# A nanobody against the lactose-specific phosphotransferase enzyme IIA component

The target, from Bacillales: MDGIELASFEIISSVGAARSSIMEAMQFARQGQFKRAYEKIDEANAYLSDGHKKHVELIQKESSGDQITVTILFMHAEDQFMTTYSLRDVTYEMIAIWEELKSEERPRVK

The starting nanobody: DVQLQASGGGSVQAGGSLRLSCVASQNISNFYFMGWYRQVPGSQRERVALITKRYLIYAGSVEGRFTISRDNAKNSIYLQMNNLKPEDSAVYYCRAITYLDYWGQGTQVTVSS

The two are predicted to dock like this:
């Protein structure tokens, strides 16, 4: 497996874990378990950070003059990465909305 | 764009206390959450404590010893670290989550036996 294919699989794996954690965060928030929701969205951030690190390494190789062969697998990794970031951003808003709708039951922390 | 300034690190003997501060460049009342993370060289950053509008969340290893707090008037969060242990030695980072993810520069905490 060459370097770009390996990196692509690693990105897809990290992003998949992030997506799973994001979906769990939304499920917890819908159930009113907001502490668990925040913990899960933060776990997703860690997985996205891992994928981002691998992505930056590829960009640095191209900037240093190494040619990178773009594959369909690499394009898939990029699509998964970007769509998962978008899902995370939407999920932040969804958690905030659900928390506000239930806020009359729990006062804000000072 | 949010800038975070962390401070309050230092060296202390085991059993001692330190208080970390993180000042944001703008109003923090609308942030989704803020928190403290720490990193030992060669390891991933780990979550220490989070503060949201309604919840305080701690890593199990620090619960009962560390307290996160917020002062919205000063756009600041704090981490009171009591009963420090050598394994608490790390670079501590402040983080803020809005629709974007912001990190402060680290502050070194060193706990000696």
């Amino acid at each position: 497996m060459d370097g770009i294919e390996l990196a692509s699989f690693e990105i897809i794996s990290s992003v998949g874990a992030a997506r799973s954690s994001i979906m769990e965060a939304m499920q917890f928030a819908r159930q009113g378990q907001f502490k668990r929701a925040y913990e899960k969205i933060d776990e997703a951030n860690a997985y996205l950070s891992d994928g981002h690190k691998k992505h930056v390494e590829l960009i640095q190789k191209e900037s240093s003059g190494d040619q990178i062969t773009v594959t369909i697998l690499f394009m898939h990794a990029e699509d998964q990465f970007m769509t998962t970031y978008s899902l995370r951003d939407v999920t932040y808003e969804m958690i905030a909305i659900w928390e506000e709708l239930k806020s009359e039951e729990r006062p804000r922390v000072k | 764009d949010v800038q975070l300034q962390a401070s309050g690190g230092g060296s202390v003997q085991a059993g001692g206390s330190l208080r970390l501060s993180c000042v944001a460049s703008q109003n923090i009342s609308n942030f989704y959450f803020m928190g403290w993370y720490r990193q030992v060289p060669g390891s991933q950053r780990e979550r220490v404590a989070l503060i949201t509008k309604r919840y305080l969340i701690y890593a199990g290893s620090v619960e009962g010893r560390f307290t996160i707090s917020r002062d919205n008037a000063k756009n600041s969060i704090y981490l009171q670290m009591n009963n420090l242990k050598p394994e608490d030695s790390a670079v501590y980072y402040c983080r803020a989550i809005t629709y974007l993810d912001y990190w402060g520069q680290g502050t070194q905490v060193t706990v000696s036996s």

The site lies on target helices, roughly from Phe34 to His52 and from Tyr85 to Glu99. Numbering runs sequentially along each chain, without an antibody scheme. Nothing here has been made or tested; all structures and binding effects are predictions. Each variant is built on, and compared with, the best so far, called the working design.

## CDR2 and its neighboring loops

The first variant combines R54Y, I57L and I97W. Binder Arg54 lies against target Glu99, Ser103, Arg106 and Arg108, Ile57 against target Lys35 and Glu39, and Ile97 against target Tyr92. It ranks far lower, with no reliable pose. Tryptophan's bulk could be a problem, but no swap can be singled out.

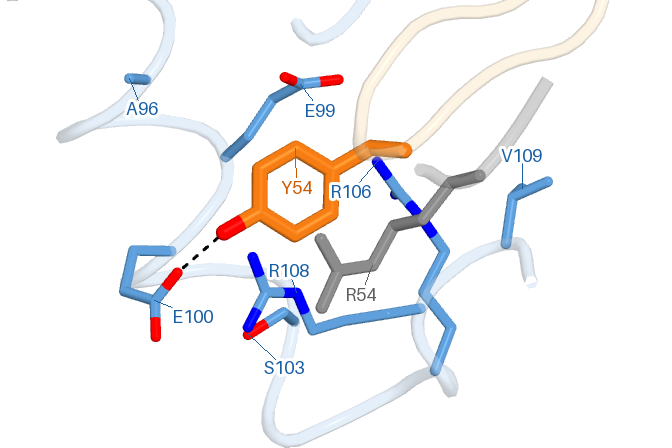
R54Y near target Glu99, Arg106 and Arg108, with the old side chain gray, the new one orange and target residues blue. In every panel, a dashed line is a polar contact in that particular model; the text goes by what most predictions agree on, which may be fewer bonds.

Next come Y55T and Y99R. Binder Tyr55 rests on target Phe34, Lys35 and Arg106, while Tyr99 grazes target Arg88 and Asp89. The ranking hardly moves, so neither is kept. Thr55 leaves Phe34 but hydrogen-bonds to target Glu99 and Arg106, and Arg99 forms a salt bridge with Asp89. Gains and losses may cancel.

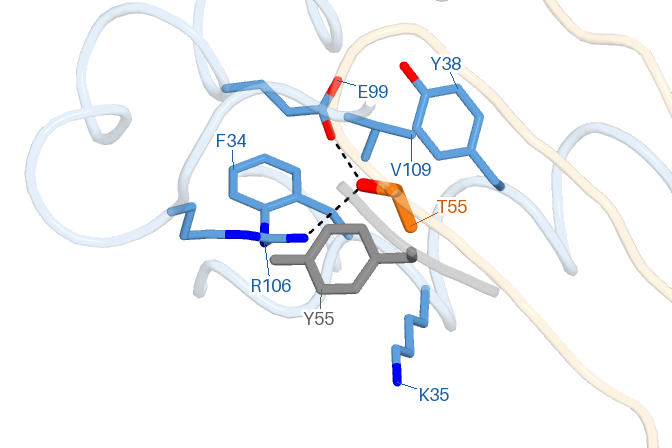
Y55T beside target Phe34, Lys35, Tyr38 and Glu99.

Y32R, F33E and D101T follow. Binder Tyr32 touches target Tyr92 and hydrogen-bonds to Glu93, Phe33 sits against target Tyr38 and Tyr92, and Asp101 has no steady partner. This variant ranks about level and is set aside. Arg32 pairs with Glu93, but Glu33 brings negative charge near target Asp42, perhaps offsetting that attraction.

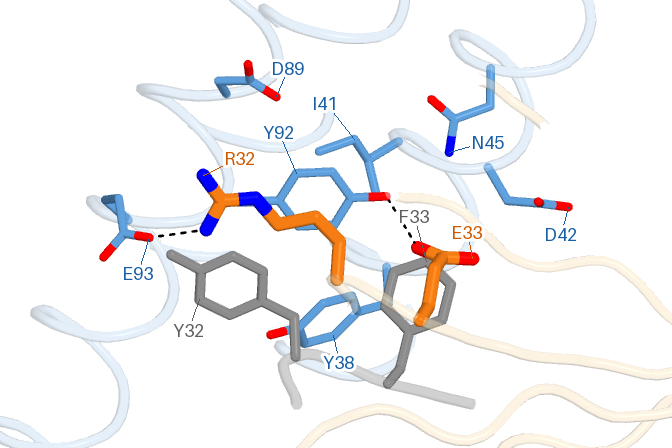
F33E and Y32R near target Asp42, Tyr92 and Glu93.

Another variant joins K53S, L100Y and D101T. Binder Lys53 sits near the like-charged target Arg108 and shares a backbone hydrogen bond with Val109; Leu100 and Asp101 make no lasting contact. It ranks far lower. Without a dependable pose, contacts cannot explain why.

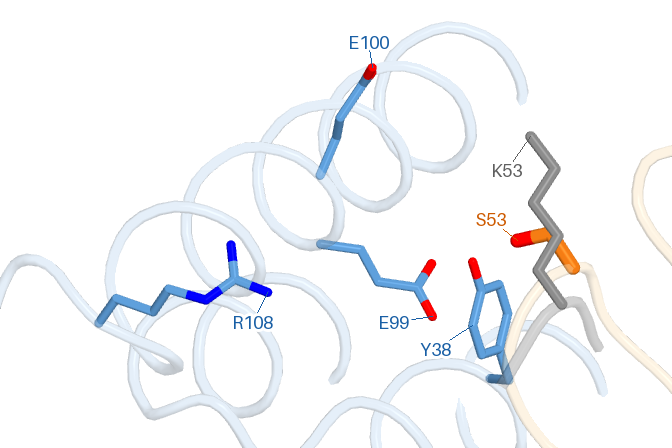
K53S near target Tyr38, Glu99 and Arg108.

T52A shortens a binder residue resting on target Tyr38, and L100Y again enlarges the unengaged Leu100. The pair ranks far lower and finds no settled pose. Alanine may cover Tyr38 poorly, though its effect is not isolated.

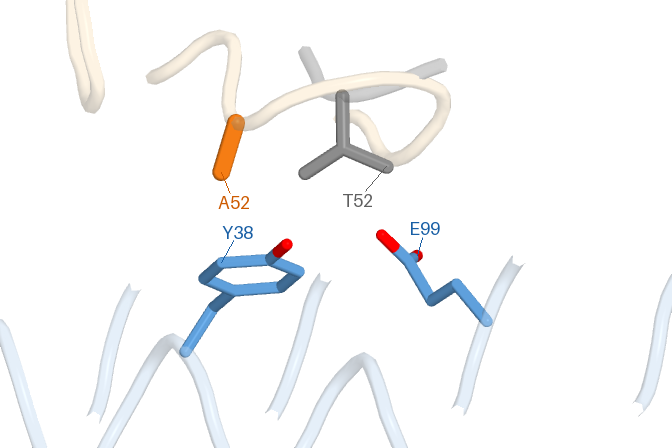
T52A beside target Tyr38 and Glu99.

## Around target Tyr92 and Tyr38

Y32R now comes with T98G. Binder Tyr32 touches target Tyr92 and Glu93, and Thr98 only brushes Tyr92. The variant ranks higher and becomes the working design. Arg32 keeps the ring contact and forms a salt bridge with Glu93, Gly98 has no steady partner, and binder Asp101 now pairs with target Arg88. Better charge matching or a more flexible CDR3 could be responsible.

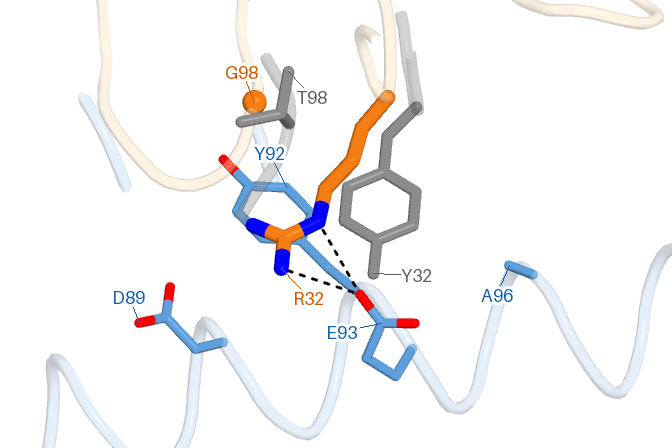
Y32R and T98G near target Asp89, Tyr92 and Glu93.

I57Q alone puts a polar amide where binder Ile57 now meets target Lys35, Tyr38 and Glu39. It ranks far lower, with no trustworthy pose. Even charged residues have hydrocarbon stems, and a branched, nonpolar side chain probably covers these better.

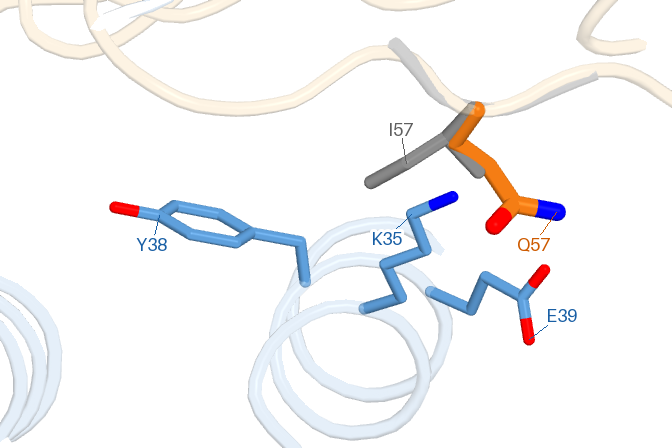
I57Q, laid onto the working design's pose, near target Lys35, Tyr38 and Glu39.

Y55T is then tried by itself, removing a binder ring that spans target Phe34, Lys35, Tyr38, Glu99 and Arg106. This ranks far lower, and the pose is uncertain. The ring seems important here, although the same swap was tolerated alongside Y99R in the starting design.

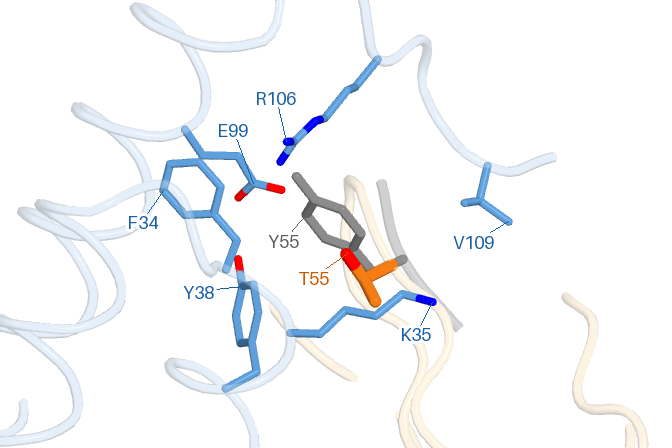
Y55T, laid onto the working design's pose, near target Phe34, Lys35 and Tyr38.

I97V trims one carbon from binder Ile97, which leans on target Tyr92. The result ranks higher, and the working design takes Val97. Valine touches the same ring, so the contacts do not explain the gain.

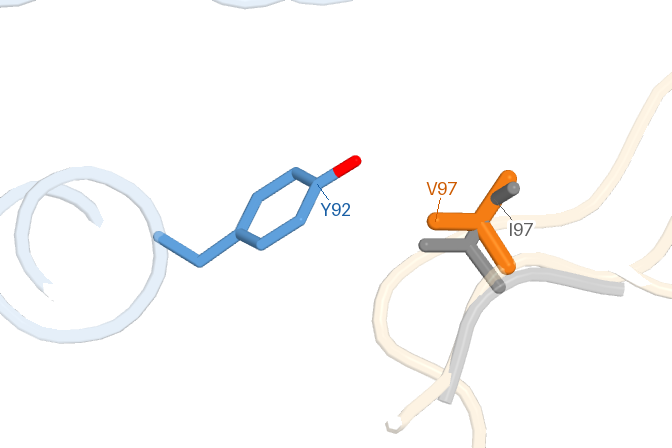
I97V beside target Tyr92.

I57V makes the same trim at binder Ile57, against target Lys35, Tyr38 and Glu39. It ranks lower and is dropped. Val57 still reaches Lys35 and Glu39, but both it and binder Tyr55 lose Tyr38, suggesting that isoleucine's extra carbon helps fill this patch.

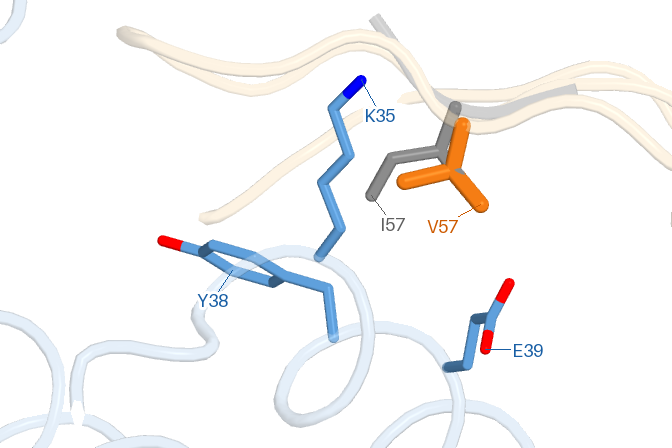
I57V near target Lys35, Tyr38 and Glu39.

## CDR3 and the face around target Arg88

Y99R and D101T are combined next. Binder Tyr99 has no steady contact at this stage, while Asp101 pairs with target Arg88. The variant ranks far lower and yields no credible pose. Removing an acid and adding a base near Arg88 may be unfavorable, although each swap was tolerated in another combination.

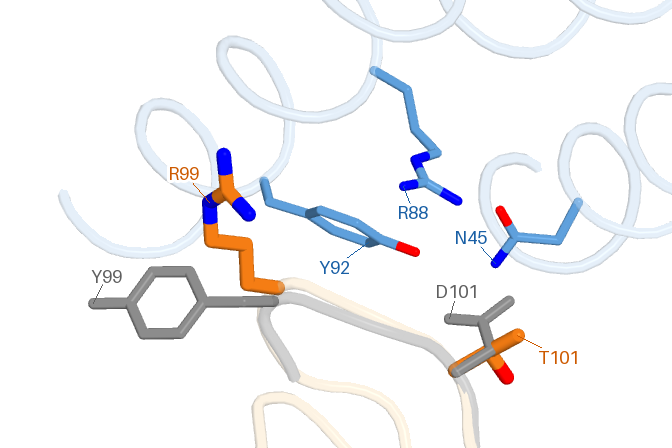
D101T and Y99R, laid onto the working design's pose, near target Asn45, Arg88 and Tyr92.

R32Y, T52V and D101E alter three binder contacts: Arg32 with target Tyr92 and Glu93, Thr52 with target Tyr38, and Asp101 with target Arg88. Together they rank higher and are carried forward. The pose shifts. Tyr32 keeps Tyr92, Val52 keeps Tyr38, and Glu101 hydrogen-bonds to target Ser49. Binder Arg47 gains a salt bridge with target Glu39, while Lys53 leaves target Arg108 and Val109 for Tyr38. The new seating may outweigh the lost salt bridges at binder positions 32 and 101.

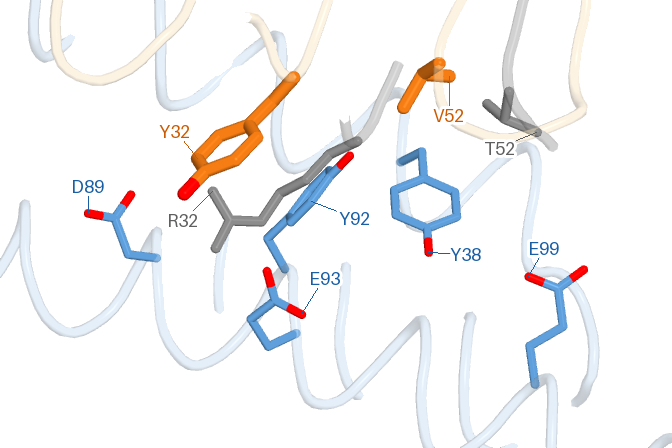
R32Y and T52V near target Tyr38, Tyr92 and Glu93.

The next variant carries L50Y, Y55F and L100F. Binder Leu50 skims target Asp42, Tyr55 hydrogen-bonds to target Glu99, and Leu100 now touches target His52. It ranks lower, leaving the working design unchanged. Tyr50 makes little contact and Phe100 adds target Tyr85. Phe55 keeps its packing but lacks the hydroxyl that bonded to Glu99, one plausible cost.

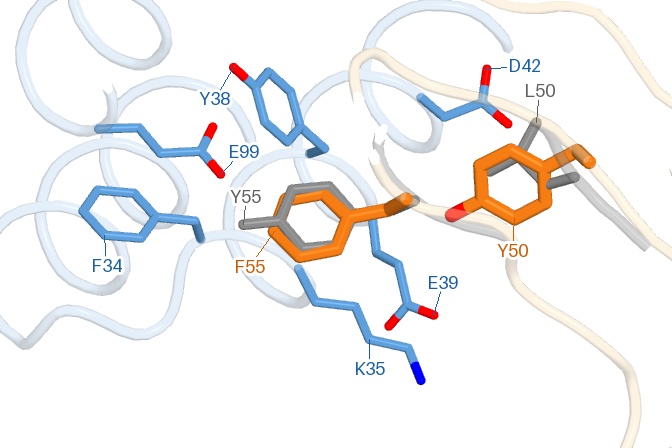
Y55F and L50Y near target Phe34, Tyr38, Asp42 and Glu99.

Y32R returns with Y99M and L100Y. Binder Tyr32 rests on target Tyr92, Tyr99 touches target Tyr85 and bonds through its backbone to Arg88, and Leu100 meets target His52. This combination ranks higher, and all three swaps enter the working design. Arg32 bridges to target Asp89 and Glu93 despite the nearby Arg88, Met99 keeps the backbone bond, and Tyr100 spans His52 and Tyr85. The shifted pose may give Tyr100 a surface it lacked earlier, though credit cannot be divided.

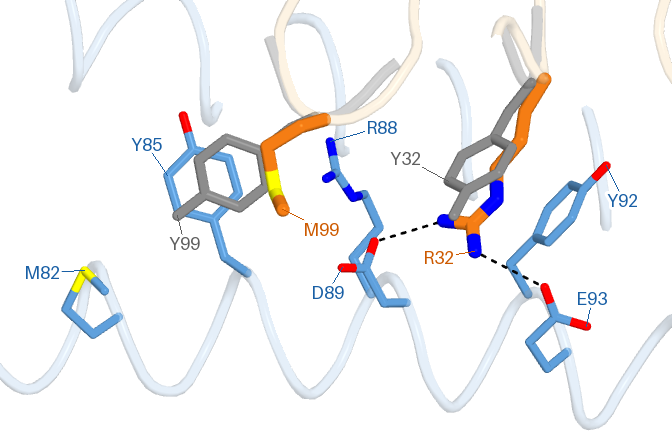
Y32R and Y99M near target Tyr85, Arg88, Asp89 and Glu93.

G98I adds a side chain where binder Gly98 scarcely reaches target Arg88. The ranking is essentially unchanged, and glycine stays. Ile98 makes just as little contact, so this position probably contributes little directly.

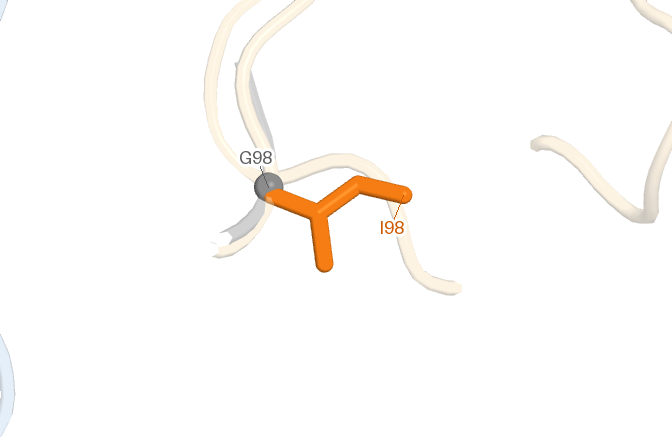
Close-up of G98I, with no target residue near enough to draw.

## Target Asp42 and its surroundings

L50H, R95G and Y100T are tested together. Binder Leu50 skims target Asp42, Arg95 forms a salt bridge with it, and Tyr100 covers target His52 and Tyr85. The variant ranks far lower. His50 hydrogen-bonds to Asp42, but Gly95 and Thr100 lose hold of the target. The new bond seems a poor trade for an ion pair and aromatic packing.

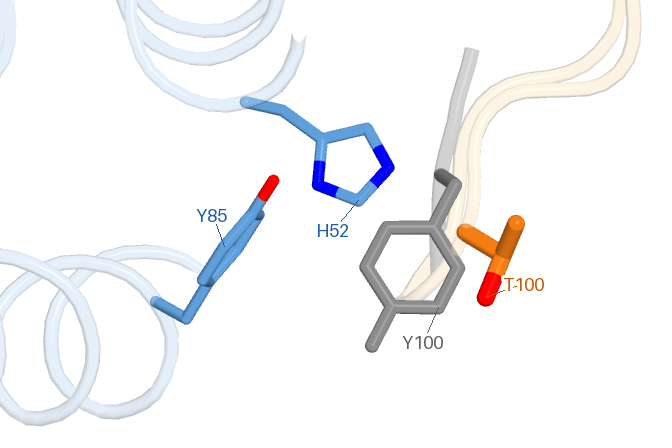
Y100T beside target His52 and Tyr85.

R32V and R95P replace two binder arginines, the first paired with target Asp89 and Glu93, the second with target Asp42. This ranks far lower. Val32 retains only target Tyr92, Pro95 has no steady contact, and binder Met99 and Glu101 lose their hydrogen bonds. Lost charge pairing is a likely cause, and proline may also distort the base of CDR3.

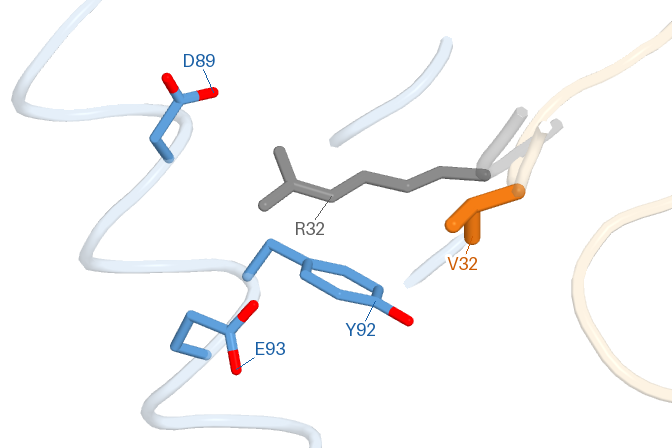
R32V near target Asp89, Tyr92 and Glu93.

## The whole interface

The best design overall carries Y32R, T52V, I97V, T98G, Y99M, L100Y and D101E. It ranks far higher than the start, and its interface is predicted with confidence.

Its sequence: DVQLQASGGGSVQAGGSLRLSCVASQNISNFRFMGWYRQVPGSQRERVALIVKRYLIYAGSVEGRFTISRDNAKNSIYLQMNNLKPEDSAVYYCRAVGMYEYWGQGTQVTVSS

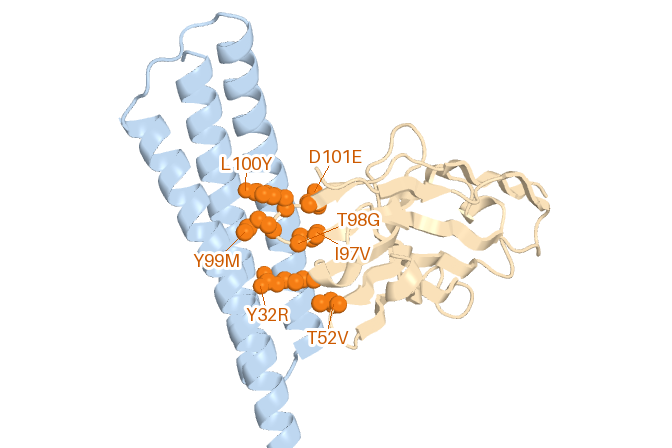
The final complex, with the target pale blue, the binder pale orange and side chains that differ from the start as orange spheres.

The predictions favor positive charges facing the target's acids: binder Arg32 at Asp89 and Glu93, Arg47 at Glu39, Arg54 at Glu99, and Arg95 at Asp42. Of these, Arg47 was never varied, and tyrosine also serves at position 32.

They also favor close packing around the target's rings. Binder Phe33 meets target Tyr92, Val52 and Tyr55 cover target Tyr38, and Tyr100 spans target His52 and Tyr85. Binder position 57 prefers isoleucine, and position 97 valine over isoleucine. Hydrogen bonds run from binder Tyr55, Glu101 and the Met99 backbone to target Glu99, Ser49 and Arg88, respectively.

The predictions argue against a smaller or polar residue at binder position 57, losing the ring at 55, and combinations that remove Arg95. Because contacts change when the pose shifts, a swap is best judged in the design that will carry it.